The target is 2-iminobutanoate/2-iminopropanoate deaminase from Carnobacteriaceae.

Target sequence: MSGYNTVLARNTENAPKSSLSTQSVAFSHYNHLSAQLPLDPATGKMVAGGAKEQAEQCLKNMKAIVESVAHDMDDVVAVTIFLKDSADMAAVDEVYTTFFQNGVPARTTLAVSALPMDALVQIDAVVSNAEGTPPVA

Starting nanobody (VHH), numbered sequentially along the chain: DVQLVESGGGLVQPGGSLRLSCAASESNFDKYARAWYRQGPGEQRELVAVIVSSGRAFYADSVKGRFTISRDNAKNMVYLLMSNLRPEDTAVYYCNRRYRGPWGQGTQVTVSS

Structure prediction before any mutation:
Amino acid sequence: MSGYNTVLARNTENAPKSSLSTQSVAFSHYNHLSAQLPLDPATGKMVAGGAKEQAEQCLKNMKAIVESVAHDMDDVVAVTIFLKDSADMAAVDEVYTTFFQNGVPARTTLAVSALPMDALVQIDAVVSNAEGTPPVA
Amino acid sequence: DVQLVESGGGLVQPGGSLRLSCAASESNFDKYARAWYRQGPGEQRELVAVIVSSGRAFYADSVKGRFTISRDNAKNMVYLLMSNLRPEDTAVYYCNRRYRGPWGQGTQVTVSS
């Protein structure tokens, strides 16, 4: 149970970093992820293209963070998708389903008036921090 | 349907080595993190090592530097190379996809003089 009672902040070089937020913060049974903008982690710049391409980069960044804490996308519990324009939902969903192949997490989708850096999409998640089932039976 | 078959366990002296194998009959094997767990007598099952789809490995502090997890995605295999074994490593070892899907029967490792 060590680690569940402390706040554990972790970053990977494989996703965009910020001095104002940590990519993954674990406490108890959950990792709380910072919402991902569609930034290329190598350049720090917004990827080219529309909502589909931007959503793909958000999800790649999320996947890199999840793997950096020894989990995979099947351990994602909940997702929030922020859209600049709700008309982009179908394009985002097309790429979204490629990252969640054995079931989808709980989900909230919102249209917003603006996103940071004029992004078309931003995605956050909560990820399991639980390790294997205790063998009590 | 996912079937997991662990093998390679046995009786070994302290300081010895064993290589555990796990065969998985799962499509999309390469897309999931794979893990080894162990359960000692009267203990809860504990995570030993994880290898994520990118090939990065993570270890419990108790085995760091002594155990190596690896995977062969072409053969749907996960391995655990155990070196410098200690009596406290005695356990039934299980492979699994991080707490998802059924558990196999495991393979017994006994470290005893």

Every structure and outcome here is a computed prediction, with no measurement of affinity behind it.

Q: What does R56Q do in the binder's CDR2, where R56 only grazes target S68?

A: It is predicted to be beneficial. Q56 grazes S68 just as lightly, and binder Y32 stops leaning on target N102, so the contacts do not explain the gain. This design becomes the parent, the best so far, on which further replacements are made.

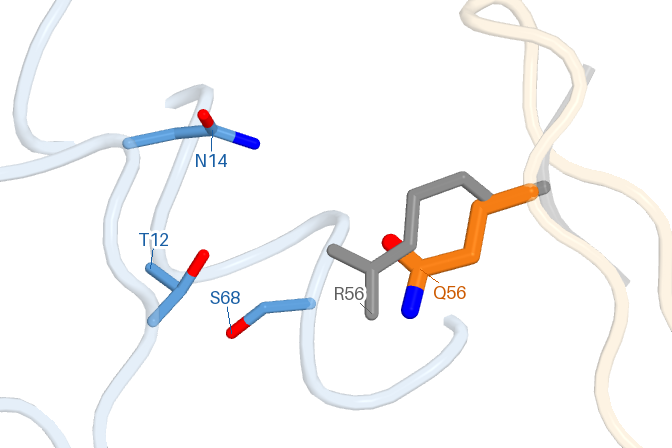
R56Q near target T12, N14 and S68, with the old side chain gray, the new one orange and target residues blue. The close-ups each come from a single predicted structure, whose polar contacts are dashed; the text follows the consensus of the predictions, so the two can differ.

Q: In CDR1, N28 brushes target Q101, while Y99 in CDR3 rests against target H71, D75, A130 and E131 and hydrogen-bonds to the E131 backbone. How does N28E/Y99E fare?

A: The predicted effect is neutral, and the parent stays. E28 still brushes Q101, while E99 hydrogen-bonds to target S128 and lies against A130. That new bond may offset the loss of the ring's broad contact.

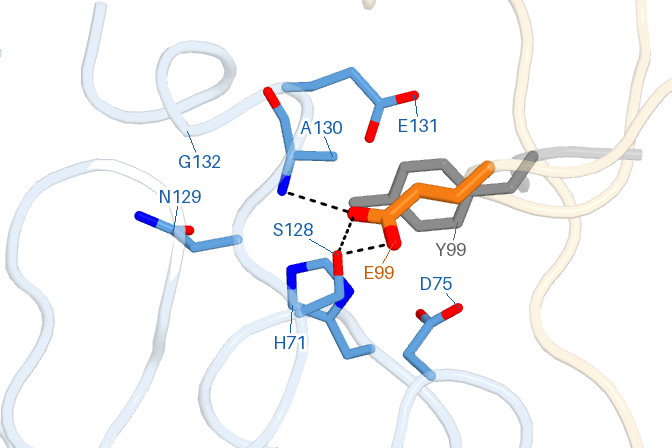
Y99E with target H71, D75, S128, A130 and E131.

Q: What about S54H/R98T? S54 in CDR2 makes faint contact with target E67, and R98 in CDR3 hydrogen-bonds to target H71 and the A70 backbone.

A: The pair is predicted to be deleterious and is dropped. H54 sits against E67 and hydrogen-bonds to it, T98 bonds to target D75, and binder R97 gains a salt bridge to target D72 and contact with D74. These additions may not repay the loss of arginine's reach to A70 and H71, though either replacement could be responsible.

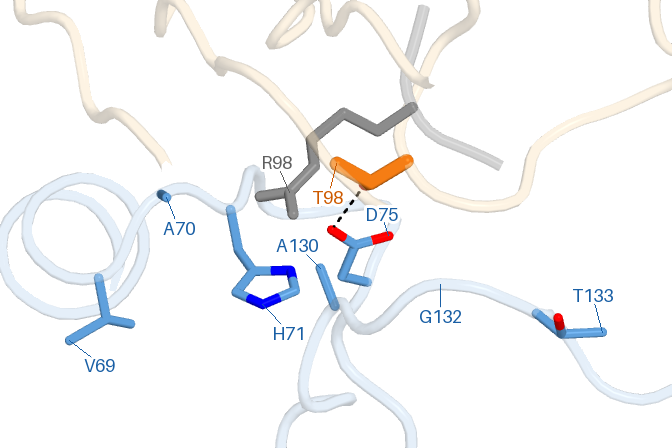
R98T with target A70, H71 and D75.

Q: A33 in CDR1 lies against target D72 and forms a backbone hydrogen bond with it. In CDR3, Y99 covers the target patch around E131, and R100 forms a salt bridge with target D74. What follows from A33P/Y99N/R100L?

A: The predicted effect is strongly negative, and the parent is kept. The nanobody can no longer be placed reliably on the target. Proline has no backbone NH to donate, asparagine covers less surface than tyrosine, and leucine cannot pair with an acid. Any of these could contribute.

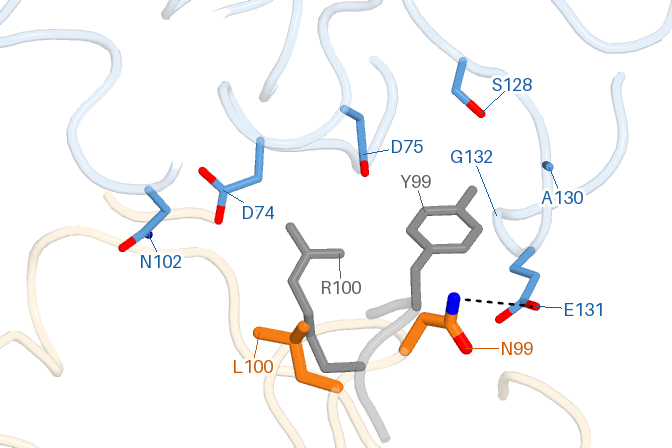
Y99N and R100L with target D74, D75, A130 and E131.

Q: How does the binder respond to K31Q/V52N, given that K31 in CDR1 skims target Q101 and V52 in CDR2 nestles against target E67 and A70?

A: This design is predicted to be highly deleterious and is set aside. No dependable binding arrangement emerges. V52N is the likelier cause, since it puts a polar amide into a close nonpolar contact, but K31Q cannot be cleared.

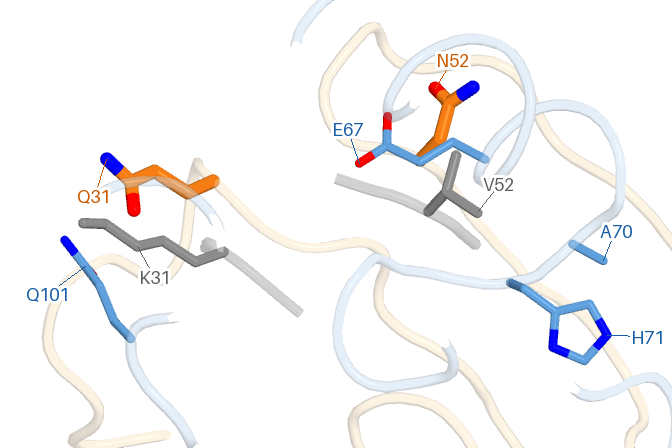
V52N and K31Q with target E67, A70, H71 and Q101.

Q: S53 in CDR2 hydrogen-bonds to E67 on a target helix. What happens with S53K?

A: The predicted effect is sharply negative, so serine stays. The modelled complex is too uncertain to assign contacts. Lysine could in principle pair with E67, but it is much longer than serine and may crowd the site or be repelled by nearby target K63.

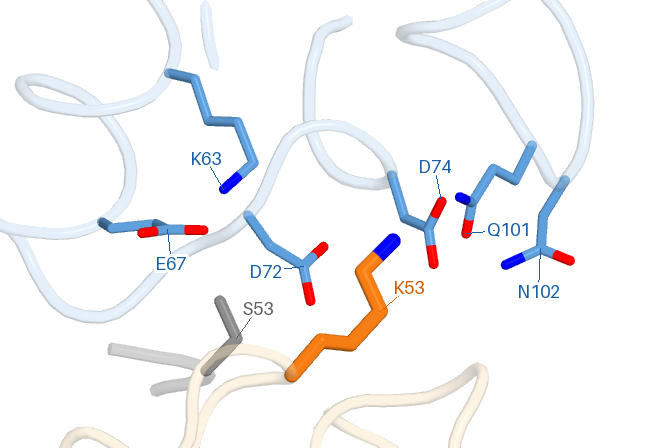
S53K with target K63, E67 and D72.

Q: Y32 in CDR1 hydrogen-bonds to target N102, and R97 in CDR3 forms a salt bridge with target D74. What comes of Y32R/R97T?

A: Together they are predicted to be beneficial, and this design is the new parent. R32 takes over the salt bridge to D74 and rests against N102, while T97 makes no lasting target contact. The acid may be better reached from CDR1, although neither replacement is tested alone.

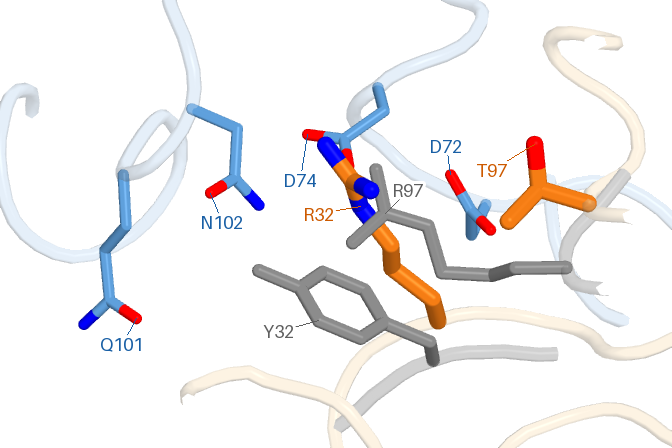
Y32R and R97T with target D72, D74 and N102.

Q: In this parent, N28 lies against target N102 and hydrogen-bonds to it. R98 bonds to the target's A70 backbone, leans on H71 and forms a salt bridge with E131. What is the effect of N28H/R98M?

A: It is predicted to be negative, leaving the parent in place. H28 shifts its contact and hydrogen bond to target Q101, and M98 only brushes target A70, H71, D75 and T133. Methionine cannot reproduce arginine's polar interactions, which plausibly accounts for the decline.

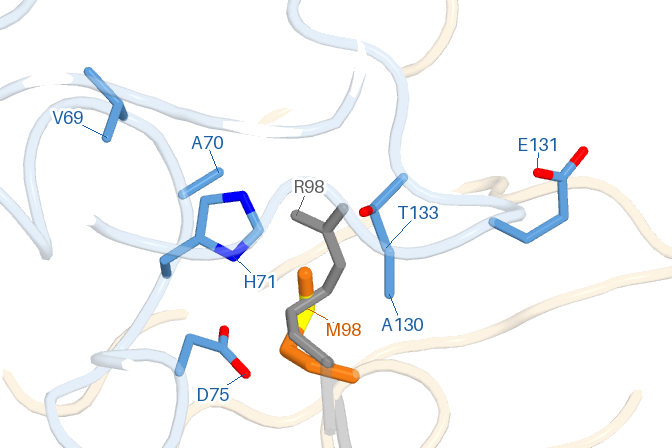
R98M with target A70, H71, D75, E131 and T133.

Q: And T97R/R98M, where T97 has no persistent target partner and R98 engages target A70, H71 and E131?

A: This pair is predicted to be deleterious and is not retained. R97 forms salt bridges with target D72 and D75, and binder Y99 gains contact with target G132, but M98 merely skims H71, D75 and G132. A positive charge one position earlier apparently does not substitute for R98 here.

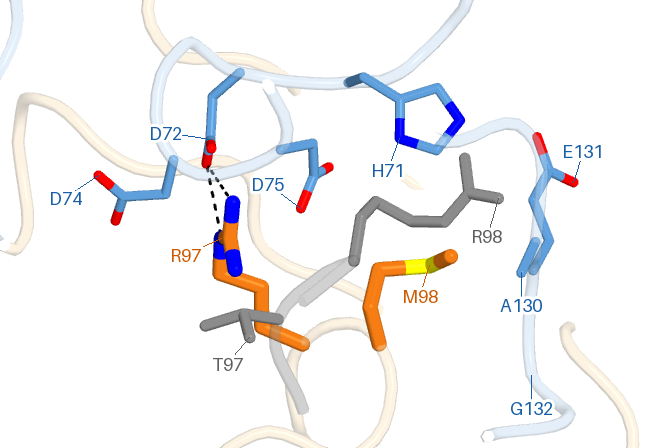
R98M and T97R with target H71, D72, D75 and E131.

Q: What does N28H/R34W/R98M do? N28 contacts target N102, R34 in CDR1 has no steady hold on the target, and R98 reaches target A70, H71 and E131.

A: The predicted effect is positive, and all three replacements pass into the new parent. H28 rests on N102 and M98 on target T133. Binder Y99 gains contact with target E131 and G132, while binder R32 loses its contact with N102.

Because N28H/R98M alone is unfavorable on the same parent, R34W makes the difference in this combination. Yet W34 has no steady target contact either. It may act indirectly, perhaps by supporting CDR3 or by removing a positive charge within the binder.

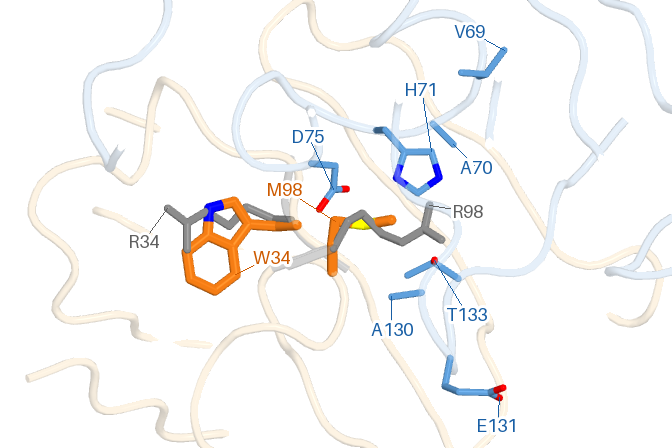
R98M and R34W with target A70, H71, E131 and T133.

Q: F58 in CDR2 lies across target S68 and A70. How does F58A turn out?

A: It is predicted to be severely deleterious, and phenylalanine is kept. The model finds no convincing placement for the binder. The ring probably buries surface at the end of the target helix that alanine's methyl group cannot cover.

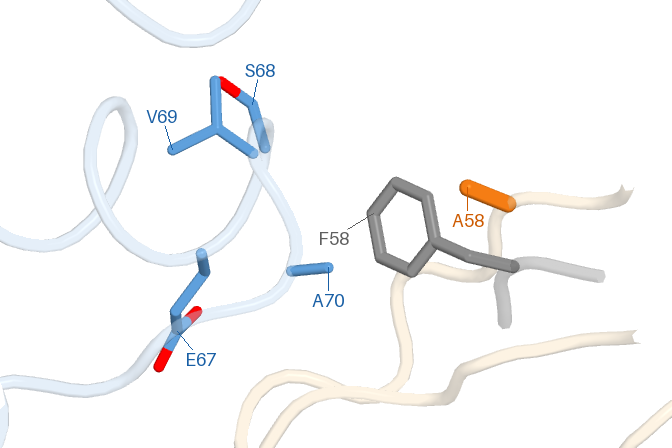
F58A with target E67, S68, V69 and A70.

Q: Also in CDR2, S53 hydrogen-bonds to target E67, and Q56 lightly touches target E67 and S68. What is the result of S53D/Q56R?

A: The predicted effect is negative, and the parent stands. D53 forms a salt bridge with target K63 but sits close to the like charge of E67. Binder S54 gains hydrogen bonding to E67, and R56 grazes target T12 and S68. Repulsion may cancel the value of the new bridge, and undoing the earlier favorable R56Q may also cost something.

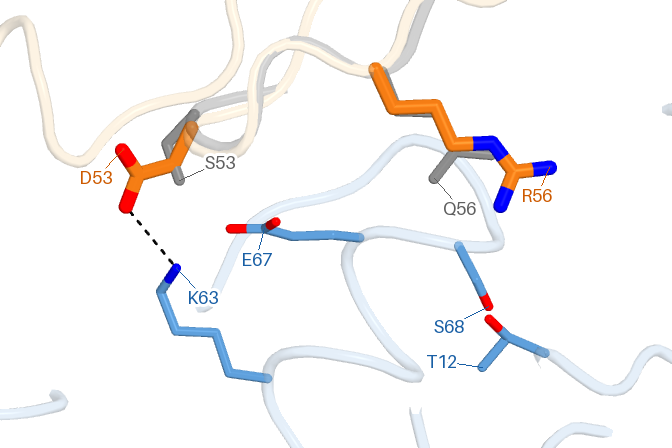
S53D and Q56R with target T12, K63, E67 and S68.

Q: Y59 in CDR2 has only a glancing contact with target V136. What does Y59L change?

A: It is predicted to be neutral and is not carried forward. L59 has no stable target contact, which suggests that the tyrosine's touch contributes little.

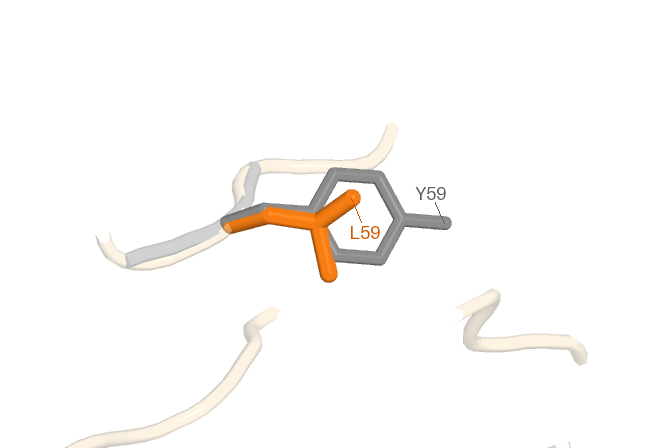
Y59L, with no target residue close enough to be drawn.

Q: What happens with V52S, at the CDR2 valine that fits against target E67 and A70?

A: A large negative effect is predicted, so valine remains. The binder's position on the target becomes uncertain. Serine and the earlier asparagine are both polar, and this single replacement strengthens the inference that the site needs valine's compact hydrophobic surface.

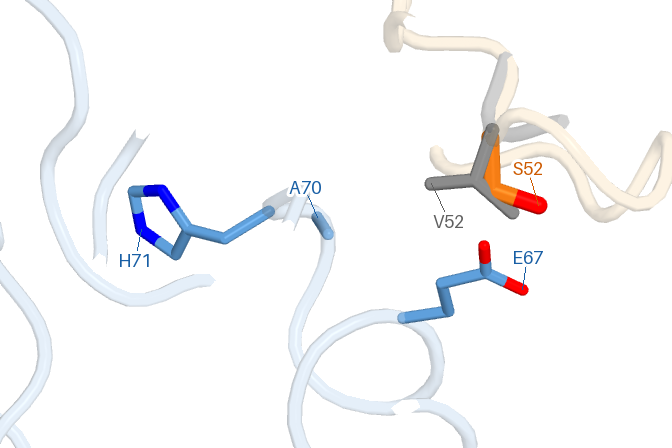
V52S laid onto the parent's pose, with target E67, A70 and H71.

Q: R32 in CDR1 holds a salt bridge to target D74. How does R32L compare with the parent?

A: It is predicted to be strongly deleterious and is discarded. No trustworthy complex is obtained. Leucine offers neither a charge nor a hydrogen bond. Tyrosine served here earlier, but it bonded to target N102 while binder R97 paired with D74. With T97 in place, the binder probably depends more on R32.

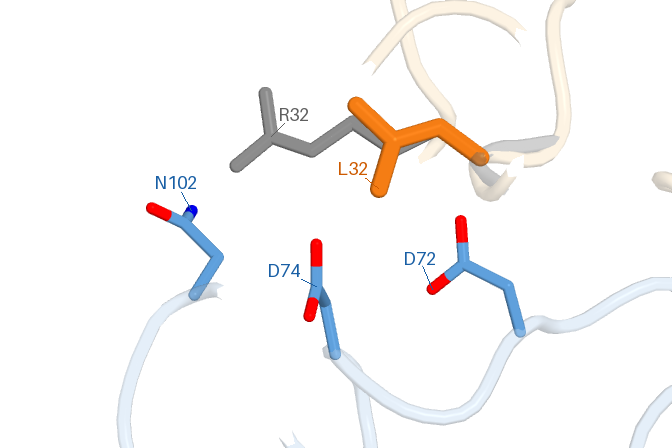
R32L laid onto the parent's pose, with target D72, D74 and N102.

Q: What does S53Y do to the CDR2 position whose serine hydrogen-bonds to target E67?

A: The predicted effect is heavily negative, and the parent is unchanged. The modelling yields no reliable binding geometry. Tyrosine keeps a hydroxyl but carries it on a bulky ring. Taken with the lysine and aspartate designs, this suggests a site suited to a small, uncharged hydrogen-bond partner.

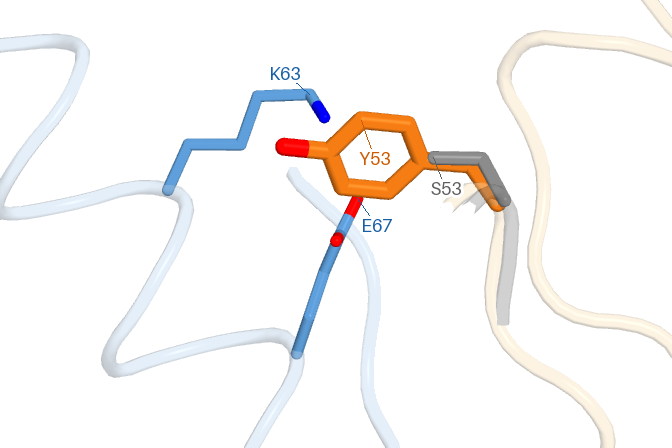
S53Y laid onto the parent's pose, with target K63 and E67.

Q: Which design is best overall?

A: It is the one carrying N28H/Y32R/R34W/R56Q/R97T/R98M. It is predicted to bind far better than the starting nanobody, and its interface is modelled with confidence.

Final sequence: DVQLVESGGGLVQPGGSLRLSCAASESHFDKRAWAWYRQGPGEQRELVAVIVSSGQAFYADSVKGRFTISRDNAKNMVYLLMSNLRPEDTAVYYCNTMYRGPWGQGTQVTVSS

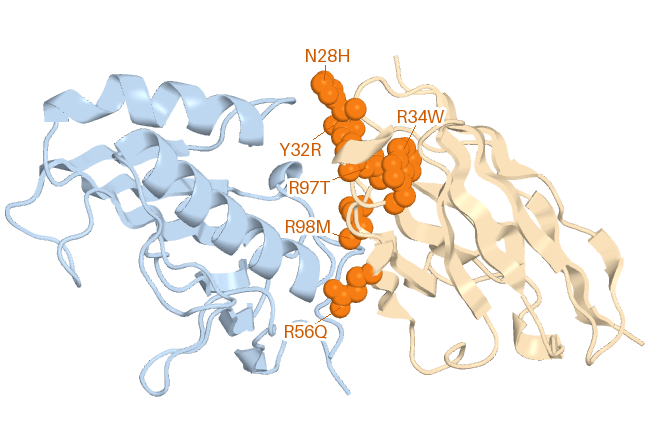
The whole final complex, with the target pale blue, the binder pale orange and the side chains that differ from the start as orange spheres.

Q: What does this target want from a binder?

A: The predictions favor a close fit by CDR2 against the target's helix end and adjoining loop. Binder V50, V52 and F58 gather around target A70, with a compact hydrophobic side chain preferred at 52 and a large ring at 58. A small, neutral S53 supplies the hydrogen bond to target E67.

The neighboring acidic patch is best met with positive charge. Binder R32 pairs with target D74 and R100 with D72 and D75, while A33 keeps its backbone bond to D72. At the edges, binder H28 meets target N102, and M98 and Y99 cover target E131 to T133. Binder Q56 and W34 are favored for reasons their contacts do not reveal, and position 59 tolerates leucine.

The predictions argue against polar residues at binder position 52, bulk or charge at 53, a truncated side chain at 58 and leucine at 32. They also disfavor giving up R98, except in the combination that includes W34.